Researcher: The target is a DUF1499 domain-containing protein from Bacillales: MSNQSLGVQNGKLAPCPSSPNCVSTQSEDSSKKMEPLPFKGDITDTKQKLKTILESYPRTKIQNEDGNYIHSTFKTKFLRFTDDVEFYFDEEEKVIHFRSASRVGYSDLGKNRSRMEEIQKLYYK

The starting binder is a nanobody: QLQLVESGGGLVQAGGSMRLSCAASRNDDYILEGWHRQAPGKQRELVAKIFIDYEDYADSVKGRFTISRDNTKNTVYLQMNSLKVEDTAVYYCAARDLLTGEYYWGQGTQVTVSS

Folding the sequences together gives this model.
């Protein structure tokens, strides 16, 4: 059994598994691909806006943060399933790459994609 | 400038109900978070949080309090049922600056629950 690796290695977030419970800005699979977010000013301002959005979600916690990386978790209201949402701030391209994936189960019924679309909408606001 | 106006507080007997309202003067750069409260001699604590259609509550109020929102009025509500003396506090509406995360508070509305 493979375990999901979290974090950034050589400018890349972990690849998505084959199961339909992951989306990523860096996936080569079009069914999992999403577009990265642009920076809004410098990296400090960009990270702050994103963190404020993440912290506004109930049952959401920023687990780890480095200079160009944020890892957050989202938990379901009734079940104890956890989704990992990671952000990599690419200073060369001035974009935020992200990966949103469920830890367990096969299908997320579109939840990882729909939540990232909500976050994108708020971010562009 | 953001203004938060709370209303609906007052005196109520234990077991009673009360509904608080918080109207925000704008919403374009702010996230209207929900309600906090501060009892005498205690730290301010989160009571209920709402975001989009997600909500959560402090353990002490779950099942008794309900948060809701009317986006057309930039208003959040707190329906408080089965009130207890321990719910006595000043209730504050809270918003956060979308860019900086800084908190903005209303003036507060007193809720007093008598036995």
């Amino acid at each position: 059994m493979s375990n999901q690796s979290l974090g950034v290695q050589n400018g890349k977030l972990a690849p998505c598994p084959s199961s339909p419970n992951c989306v990523s800005t860096q996936s080569e699979d079009s069914s999992k691909k999403m577009e990265p977010l642009p920076f809004k000013g410098d990296i400090t301002d960009t990270k702050q806006k994103l963190k404020t959005i993440l912290e506004s979600y109930p049952r959401t916690k920023i687990q780890n943060e480095d200079g160009n990386y944020i890892h957050s978790t989202f938990k379901t209201k009734f079940l104890r399933f956890t989704d990992d949402v990671e952000f990599y701030f690419d200073e060369e391209e001035k974009v935020i790459h992200f990966r949103s994936a469920s830890r367990v189960g096969y299908s997320d019924l579109g939840k990882n994609r729909s939540r990232m679309e909500e976050i994108q909408k708020l971010y562009y606001k | 400038q953001l203004q938060l106006v709370e209303s609906g507080g007052g005196l109520v007997q234990a077991g009673g109900s009360m509904r608080l309202s918080c109207a925000a003067s704008r919403n374009d750069d702010y996230i209207l978070e929900g309600w906090h409260r501060q009892a005498p001699g205690k730290q301010r604590e989160l009571v209920a949080k709402i975001f989009i259609d997600y909500e959560d509550y402090a353990d002490s109020v779950k099942g008794r309090f309900t948060i809701s929102r009317d986006n057309t009025k930039n208003t959040v509500y707190l329906q408080m049922n089965s009130l207890k003396v321990e719910d006595t506090a000043v209730y504050y509406c809270a918003a956060r600056d979308l860019l900086t995360g800084e908190y903005y508070w209303g003036q507060g509305t007193q809720v007093t629950v008598s036995s």

With each chain numbered sequentially rather than by an antibody scheme, how do they fit together?

Modeller: The structures and binding effects here are all computed, not measured. In CDR2, Phe51, Ile52 and Tyr54 cover a patch formed by target Ser56, Tyr57, Pro58, Glu118 and Leu122. Binder Lys49 hydrogen-bonds to the backbone of target Glu55, and the backbone of binder Glu55 bonds to target Arg59. CDR3 lies along a helix, with Arg96 forming a salt bridge to target Glu55 and Leu98 resting against target Lys49 and Ile53.

Researcher: Take the binder swap p.Phe51Ala. Phe51 contacts target Ser56, Tyr57 and Leu122. How does the mutant compare with the parent, meaning the best design so far?

Modeller: It is predicted to destabilize the complex greatly. No reliable binding arrangement emerges, perhaps because a methyl group leaves the ring's space unfilled in this parent.

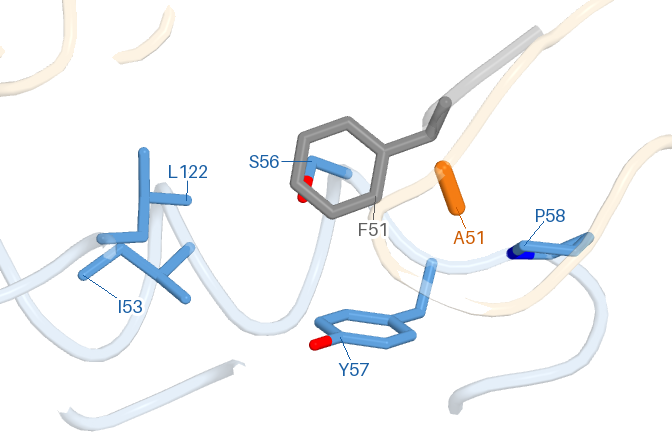
The p.Phe51Ala swap, old side chain gray and new orange, with target Ile53, Ser56, Tyr57, Pro58 and Leu122 in blue. Here and below, any dashes link polar atoms that lie close in one sampled model; the text counts only contacts that most of the models share.

Researcher: What about p.Ile31Val in CDR1, where isoleucine leans on target Ser56?

Modeller: Predicted affinity is lower. Valine makes no lasting target contact, so the missing carbon probably provides the reach.

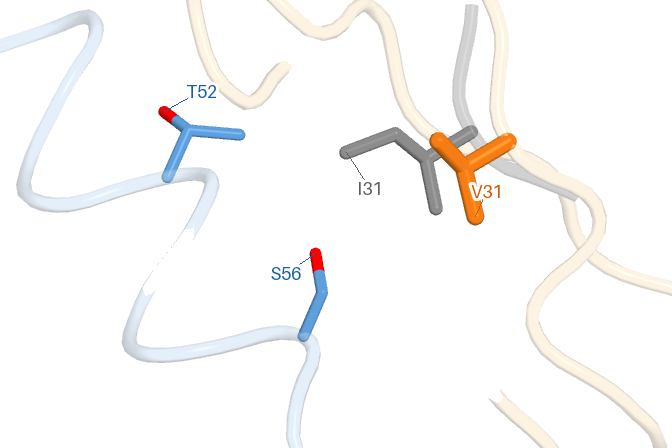
The p.Ile31Val swap beside target Thr52 and Ser56.

Researcher: And p.Phe51Leu, replacing the ring against target Ser56, Tyr57 and Leu122?

Modeller: That is computed to be unfavorable. Leucine keeps target Ser56 and Tyr57 but misses Leu122. Binder Ile31 and Lys49 also lose target Ser56, and Lys49 loses its hydrogen bond, suggesting that the smaller side chain unsettles its neighbors.

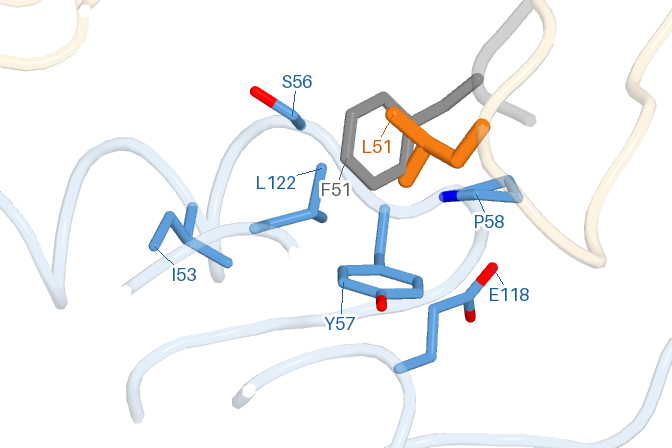
The p.Phe51Leu swap among target Ser56, Tyr57, Pro58 and Leu122.

Researcher: Consider p.Asp56Phe + p.Leu99Trp. Asp56 in CDR2 grazes target Pro58 and Arg59, while Leu99 in CDR3 meets target Lys49.

Modeller: The pair is expected to reduce affinity. Phe56 sits against target Pro58 and Trp99 against target Lys40 and Lys49, but binder Glu55 loses its backbone bond to Arg59. The added packing may not repay that loss.

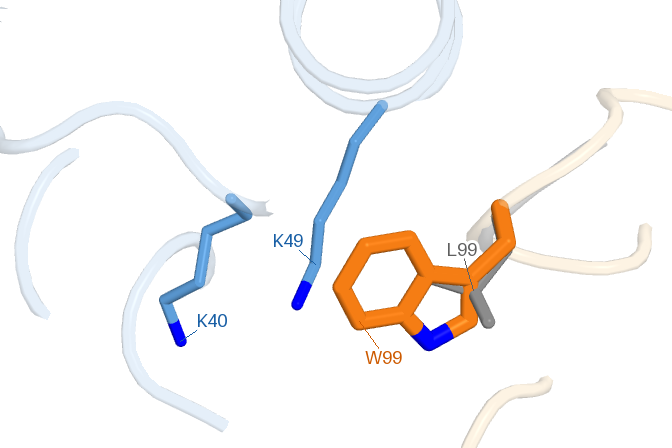
The p.Leu99Trp swap with target Lys40 and Lys49.

Researcher: How does p.Phe51Leu + p.Leu99Phe fare? The old residues touch the target's Tyr57 patch and Lys49, respectively.

Modeller: Predicted affinity is much lower, and the binder's placement is uncertain. The drop exceeds that for Leu51 alone, so Phe99 seems to add a cost in this combination.

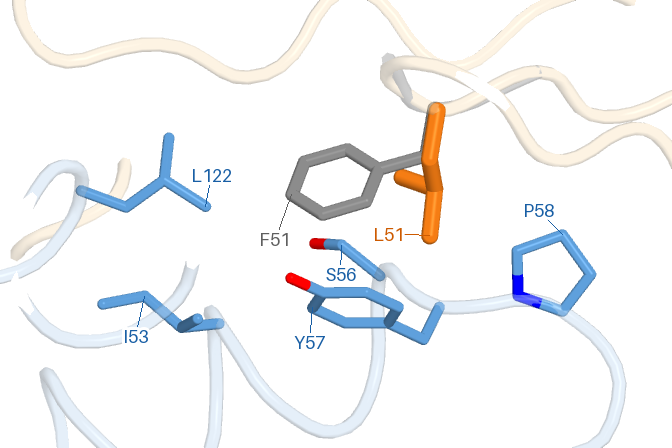
The p.Phe51Leu swap, overlaid on the parent's pose, near target Ser56, Tyr57 and Leu122.

Researcher: What does p.Ile31Glu do at the contact with target Ser56?

Modeller: It is computed to be strongly unfavorable, with no dependable fit. Partly burying a charge is probably costly. Together with valine, this suggests that the position needs both nonpolar character and reach.

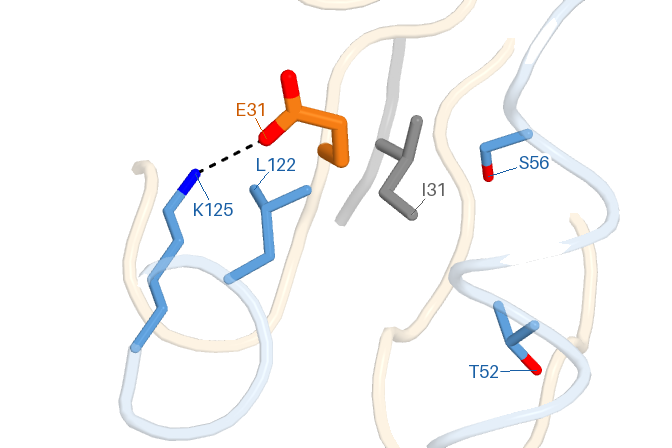
The p.Ile31Glu swap with target Thr52, Ser56, Leu122 and Lys125.

Researcher: And p.Ile52Phe in CDR2, where isoleucine lies against target Glu118?

Modeller: It is predicted to stabilize the complex, and this mutant becomes the parent. Phe52 keeps Glu118 and adds target Tyr57. Binder Tyr54 gains target Lys111, though binder Lys49 leaves target Ser56. Contact between the two aromatic rings plausibly explains the gain.

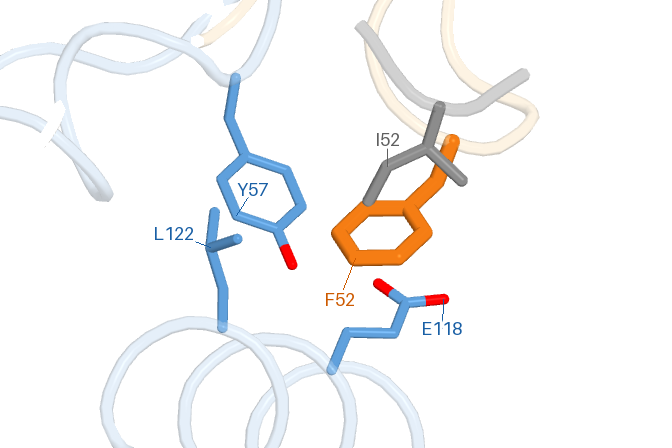
The p.Ile52Phe swap beside target Tyr57, Glu118 and Leu122.

Researcher: Now p.Phe52His + p.Gly101Asp. Phe52 touches target Tyr57 and Glu118, and the Gly101 backbone in CDR3 hydrogen-bonds to target Thr52.

Modeller: This is expected to reduce affinity sharply, and no clear docking emerges. Histidine is more polar than phenylalanine, and aspartate could crowd a close backbone approach. Either might be responsible.

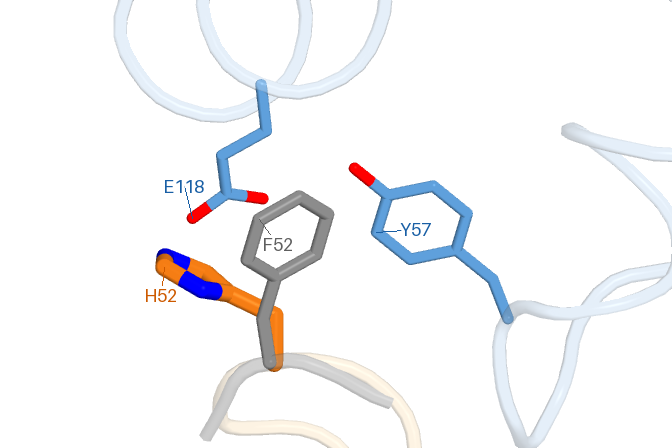
The p.Phe52His swap, superimposed on the parent's pose, with target Tyr57 and Glu118.

Researcher: What about p.Leu98Asp? In this parent, Leu98 contacts target Lys49, Ile53 and Leu122.

Modeller: Predicted affinity is far lower, with no trustworthy arrangement. Despite the nearby lysine, a short, charged side chain probably suits the hydrophobic Ile53 and Leu122 surface poorly.

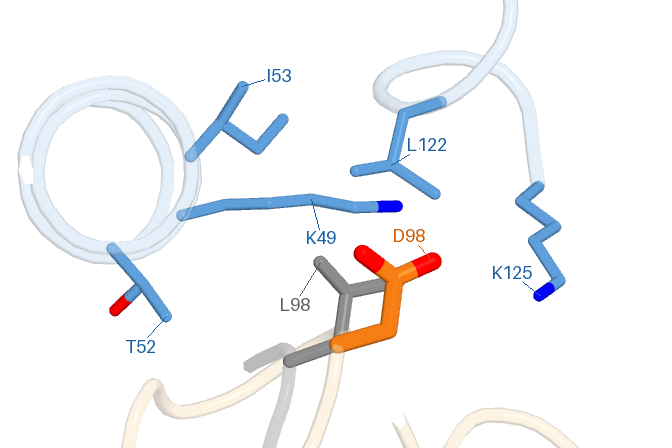
The p.Leu98Asp swap, overlaid on the parent's pose, near target Lys49, Ile53 and Leu122.

Researcher: Take p.Phe52Asn + p.Glu55Gln + p.Gly101Gln. Phe52 meets target Tyr57 and Glu118, and Gly101 meets target Thr52. Binder Glu55 has its backbone bond to target Arg59 and a salt bridge to target Lys77.

Modeller: Together they are predicted to destabilize the complex severely, leaving its geometry unresolved. An aromatic ring, a charge and glycine's compactness disappear at once, so their effects cannot be separated.

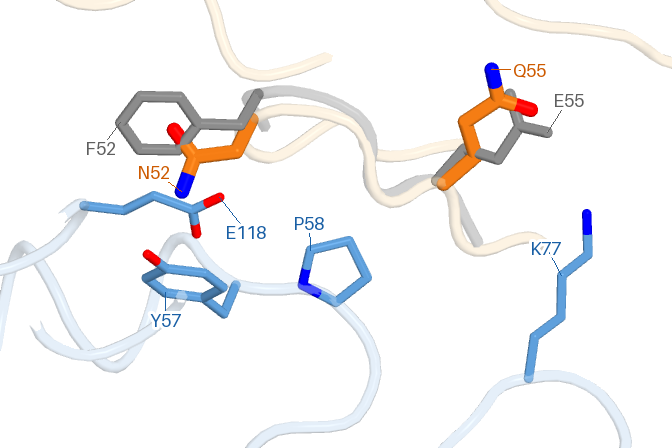
The p.Phe52Asn + p.Glu55Gln swaps, placed on the parent's pose, with target Tyr57, Pro58, Lys77 and Glu118.

Researcher: And p.Phe52Lys alone, putting a positive charge where the ring meets target Tyr57 and Glu118?

Modeller: That is computed to be highly unfavorable. Lysine finds no stable partner, even in Glu118. Binder Tyr54 also loses its packing against target Lys111 and its hydrogen bonds to Lys111 and Glu118. The site appears to reward nonpolar packing over charge pairing.

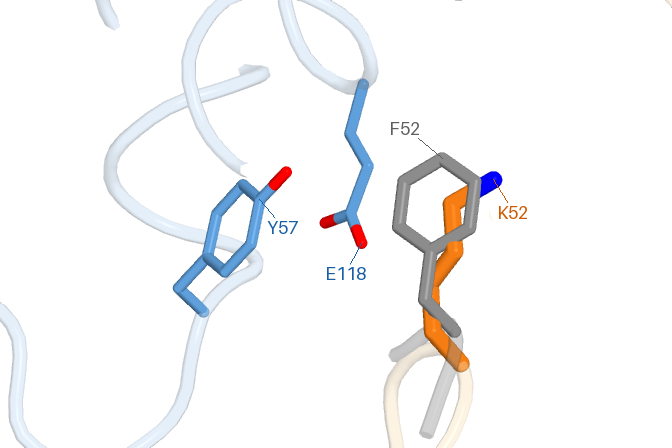
The p.Phe52Lys swap beside target Tyr57 and Glu118.

Researcher: What of p.Phe51Ala + p.Arg96Gln? Phe51 covers the target's Tyr57 patch, and Arg96 pairs with target Glu55.

Modeller: Predicted affinity is much lower, without a convincing placement. Glutamine cannot form the salt bridge, but Ala51 alone is already very costly in the starting design, so the share of Gln96 is unclear.

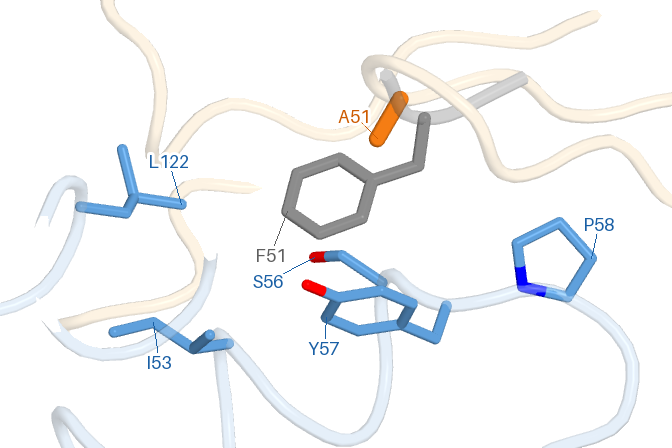
The p.Phe51Ala swap, overlaid on the parent's pose, among target Ser56, Tyr57 and Leu122.

Researcher: What of p.Phe51Ala + p.Tyr54Asp? Phe51 covers that same patch, while Tyr54 contacts target Tyr57, Pro58 and Lys111 and hydrogen-bonds to Lys111 and Glu118.

Modeller: This pair is expected to enhance affinity and joins Phe52 in the new parent. Ala51 retains target Tyr57, while Asp54 keeps target Pro58 and forms a salt bridge with Arg59. The binder's Tyr30 backbone bonds to target Lys125, Ile31 reaches target Ile53, and Phe52 reaches target Lys121. Binder Leu99 and Thr100 release target Lys49 and Gln48.

Two smaller side chains may let the binder settle differently. Asp54 is not seen alone, so the gain belongs to the pair, and the effect of Ala51 evidently depends on its neighbors.

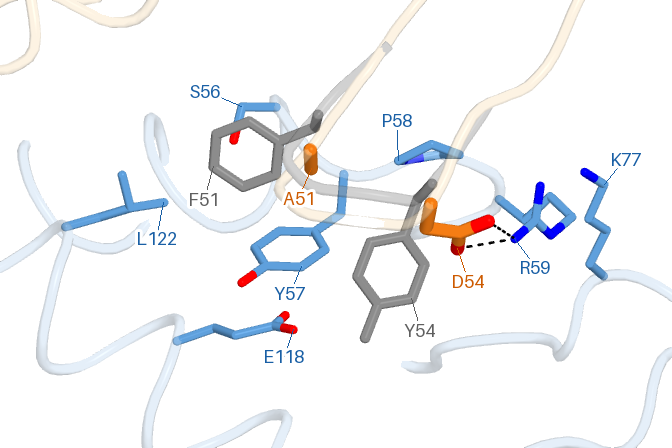
The p.Phe51Ala + p.Tyr54Asp swaps with target Tyr57, Pro58, Arg59 and Glu118.

Researcher: Consider p.Tyr30Asp + p.Ile50Phe. Tyr30 in CDR1 has that backbone bond to target Lys125, and Ile50 in CDR2 only brushes target Ser56.

Modeller: The mutant is predicted to destabilize the complex markedly and has no well-defined fit. A backbone bond needs no particular side chain, so the contacts do not explain this. Either swap might alter loop shape.

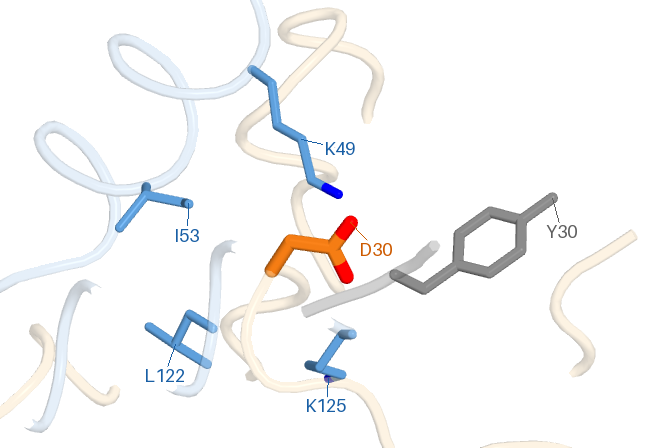
The p.Tyr30Asp swap, superimposed on the parent's pose, near target Lys49, Ile53, Leu122 and Lys125.

Researcher: And p.Leu32Phe, at a CDR1 position without persistent target contact?

Modeller: Predicted affinity is essentially unchanged, so the parent stays. Phe32 does not engage the target either. Binder Ile31 trades target Ile53 for Leu122, and binder Lys49 trades target Pro58 for Tyr57, exchanges that may cancel.

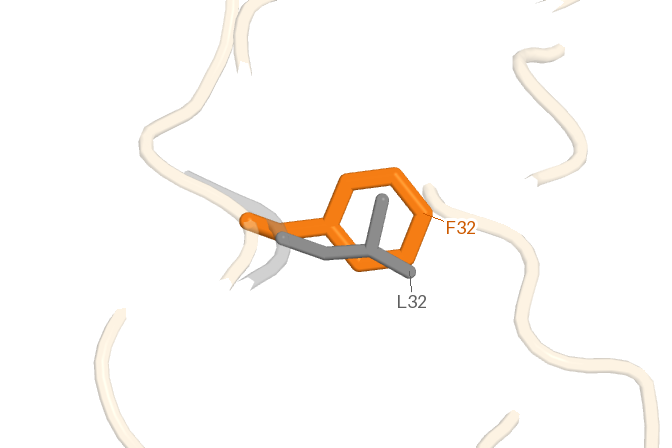
The p.Leu32Phe swap, with no target residue near enough to draw.

Researcher: How about p.Asp29Gln + p.Asp97His? Asp29 in CDR1 skims target Lys125, and Asp97 in CDR3 skims target Thr52.

Modeller: The pair is computed to be roughly neutral and is not kept. Gln29 has no lasting contact and His97 remains marginal, although binder Asp56 and Leu99 gain target Arg59 and Lys49. Both swapped positions seem peripheral.

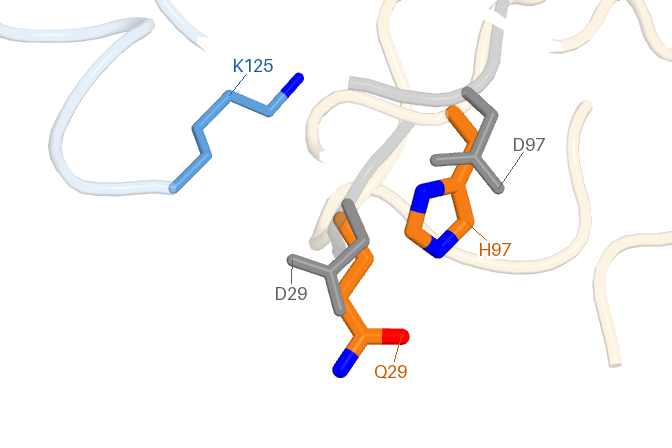
The p.Asp29Gln + p.Asp97His swaps with target Lys125.

Researcher: What does p.Thr100Ser do? This CDR3 threonine now lightly touches target Gln48 and Thr52.

Modeller: It is expected to leave affinity about the same, and the parent stands. Serine still grazes Gln48, suggesting that threonine's methyl group contributes little.

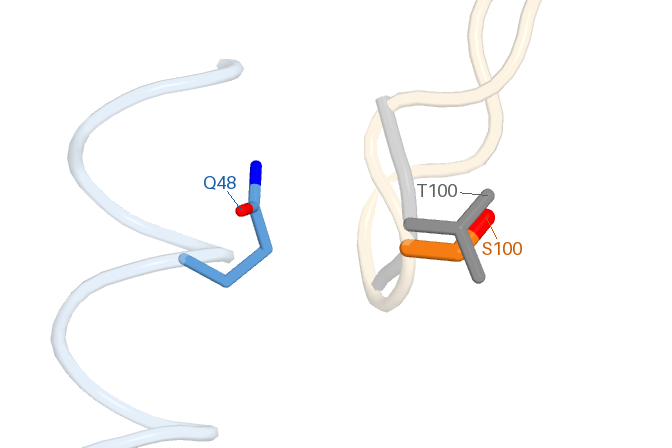
The p.Thr100Ser swap beside target Gln48.

Researcher: And p.Glu33Asp + p.Leu98Ile + p.Leu99Ser? Glu33 in CDR1 has no regular partner, Leu98 now contacts target Lys49, Ile53 and Lys125, and Leu99 brushes target Gln48.

Modeller: Predicted affinity is higher, and all three are kept. Ile98 contacts target Lys49, Ile53 and Leu122. Ser99 skims target Asp45, Gln48 and Lys49, Asp33 stays unengaged, and binder Asp56 gains packing against target Arg59. A better hydrophobic fit and a more polar rim are plausible reasons, but no swap is isolated.

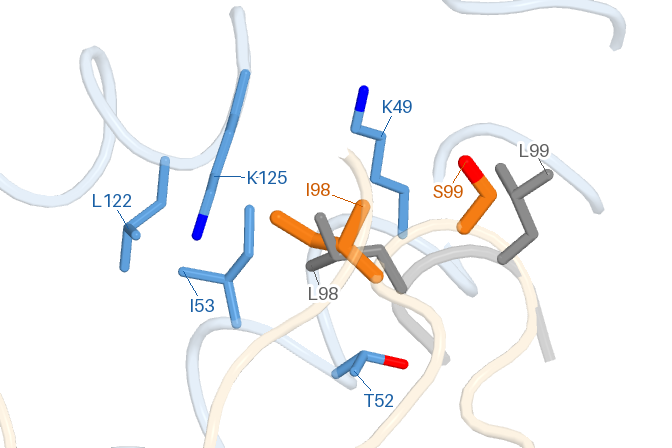
The p.Leu98Ile + p.Leu99Ser swaps among target Lys49, Ile53, Leu122 and Lys125.

Researcher: Which design is best overall?

Modeller: That mutant, with predicted affinity far higher than the starting design's and a confidently modelled interface. It carries p.Glu33Asp + p.Phe51Ala + p.Ile52Phe + p.Tyr54Asp + p.Leu98Ile + p.Leu99Ser.

Its sequence is: QLQLVESGGGLVQAGGSMRLSCAASRNDDYILDGWHRQAPGKQRELVAKIAFDDEDYADSVKGRFTISRDNTKNTVYLQMNSLKVEDTAVYYCAARDISTGEYYWGQGTQVTVSS

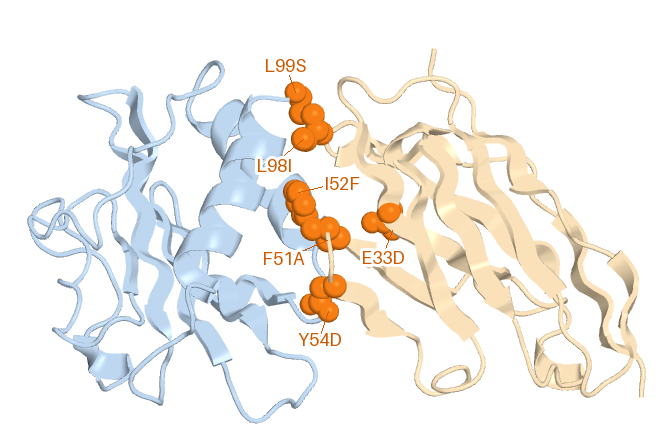
The whole final complex, target pale blue and binder pale orange, with side chains that differ from the start as orange spheres.

Researcher: What does this target want from a binder?

Modeller: The predictions favor hydrophobic packing bordered by charge pairs. The packing comes from an aromatic Phe52 against target Tyr57, Glu118, Lys121 and Leu122, from Ile31 against target Ile53 and Ser56, and from a branched nonpolar residue at 98 against target Lys49, Ile53 and Leu122.

Around these, they favor an acidic CDR2 stretch, with Asp54 and Asp56 pairing with target Arg59 and binder Glu55 with target Lys77. Target Glu55 takes a salt bridge from binder Arg96 and a hydrogen bond to its backbone from binder Lys49, while the backbones of binder Asn27 and Tyr30 hold target Lys125.

They disfavor shortening Ile31, acids at 31 or 98, and lysine at 52. Combinations that enlarge binder Leu99 or Gly101, or change Tyr30 and Ile50 together, are also computed to be unfavorable, though individual blame is uncertain. Shrinking Phe51 is favored only alongside Asp54 in a design carrying Phe52, so those three positions are best chosen together.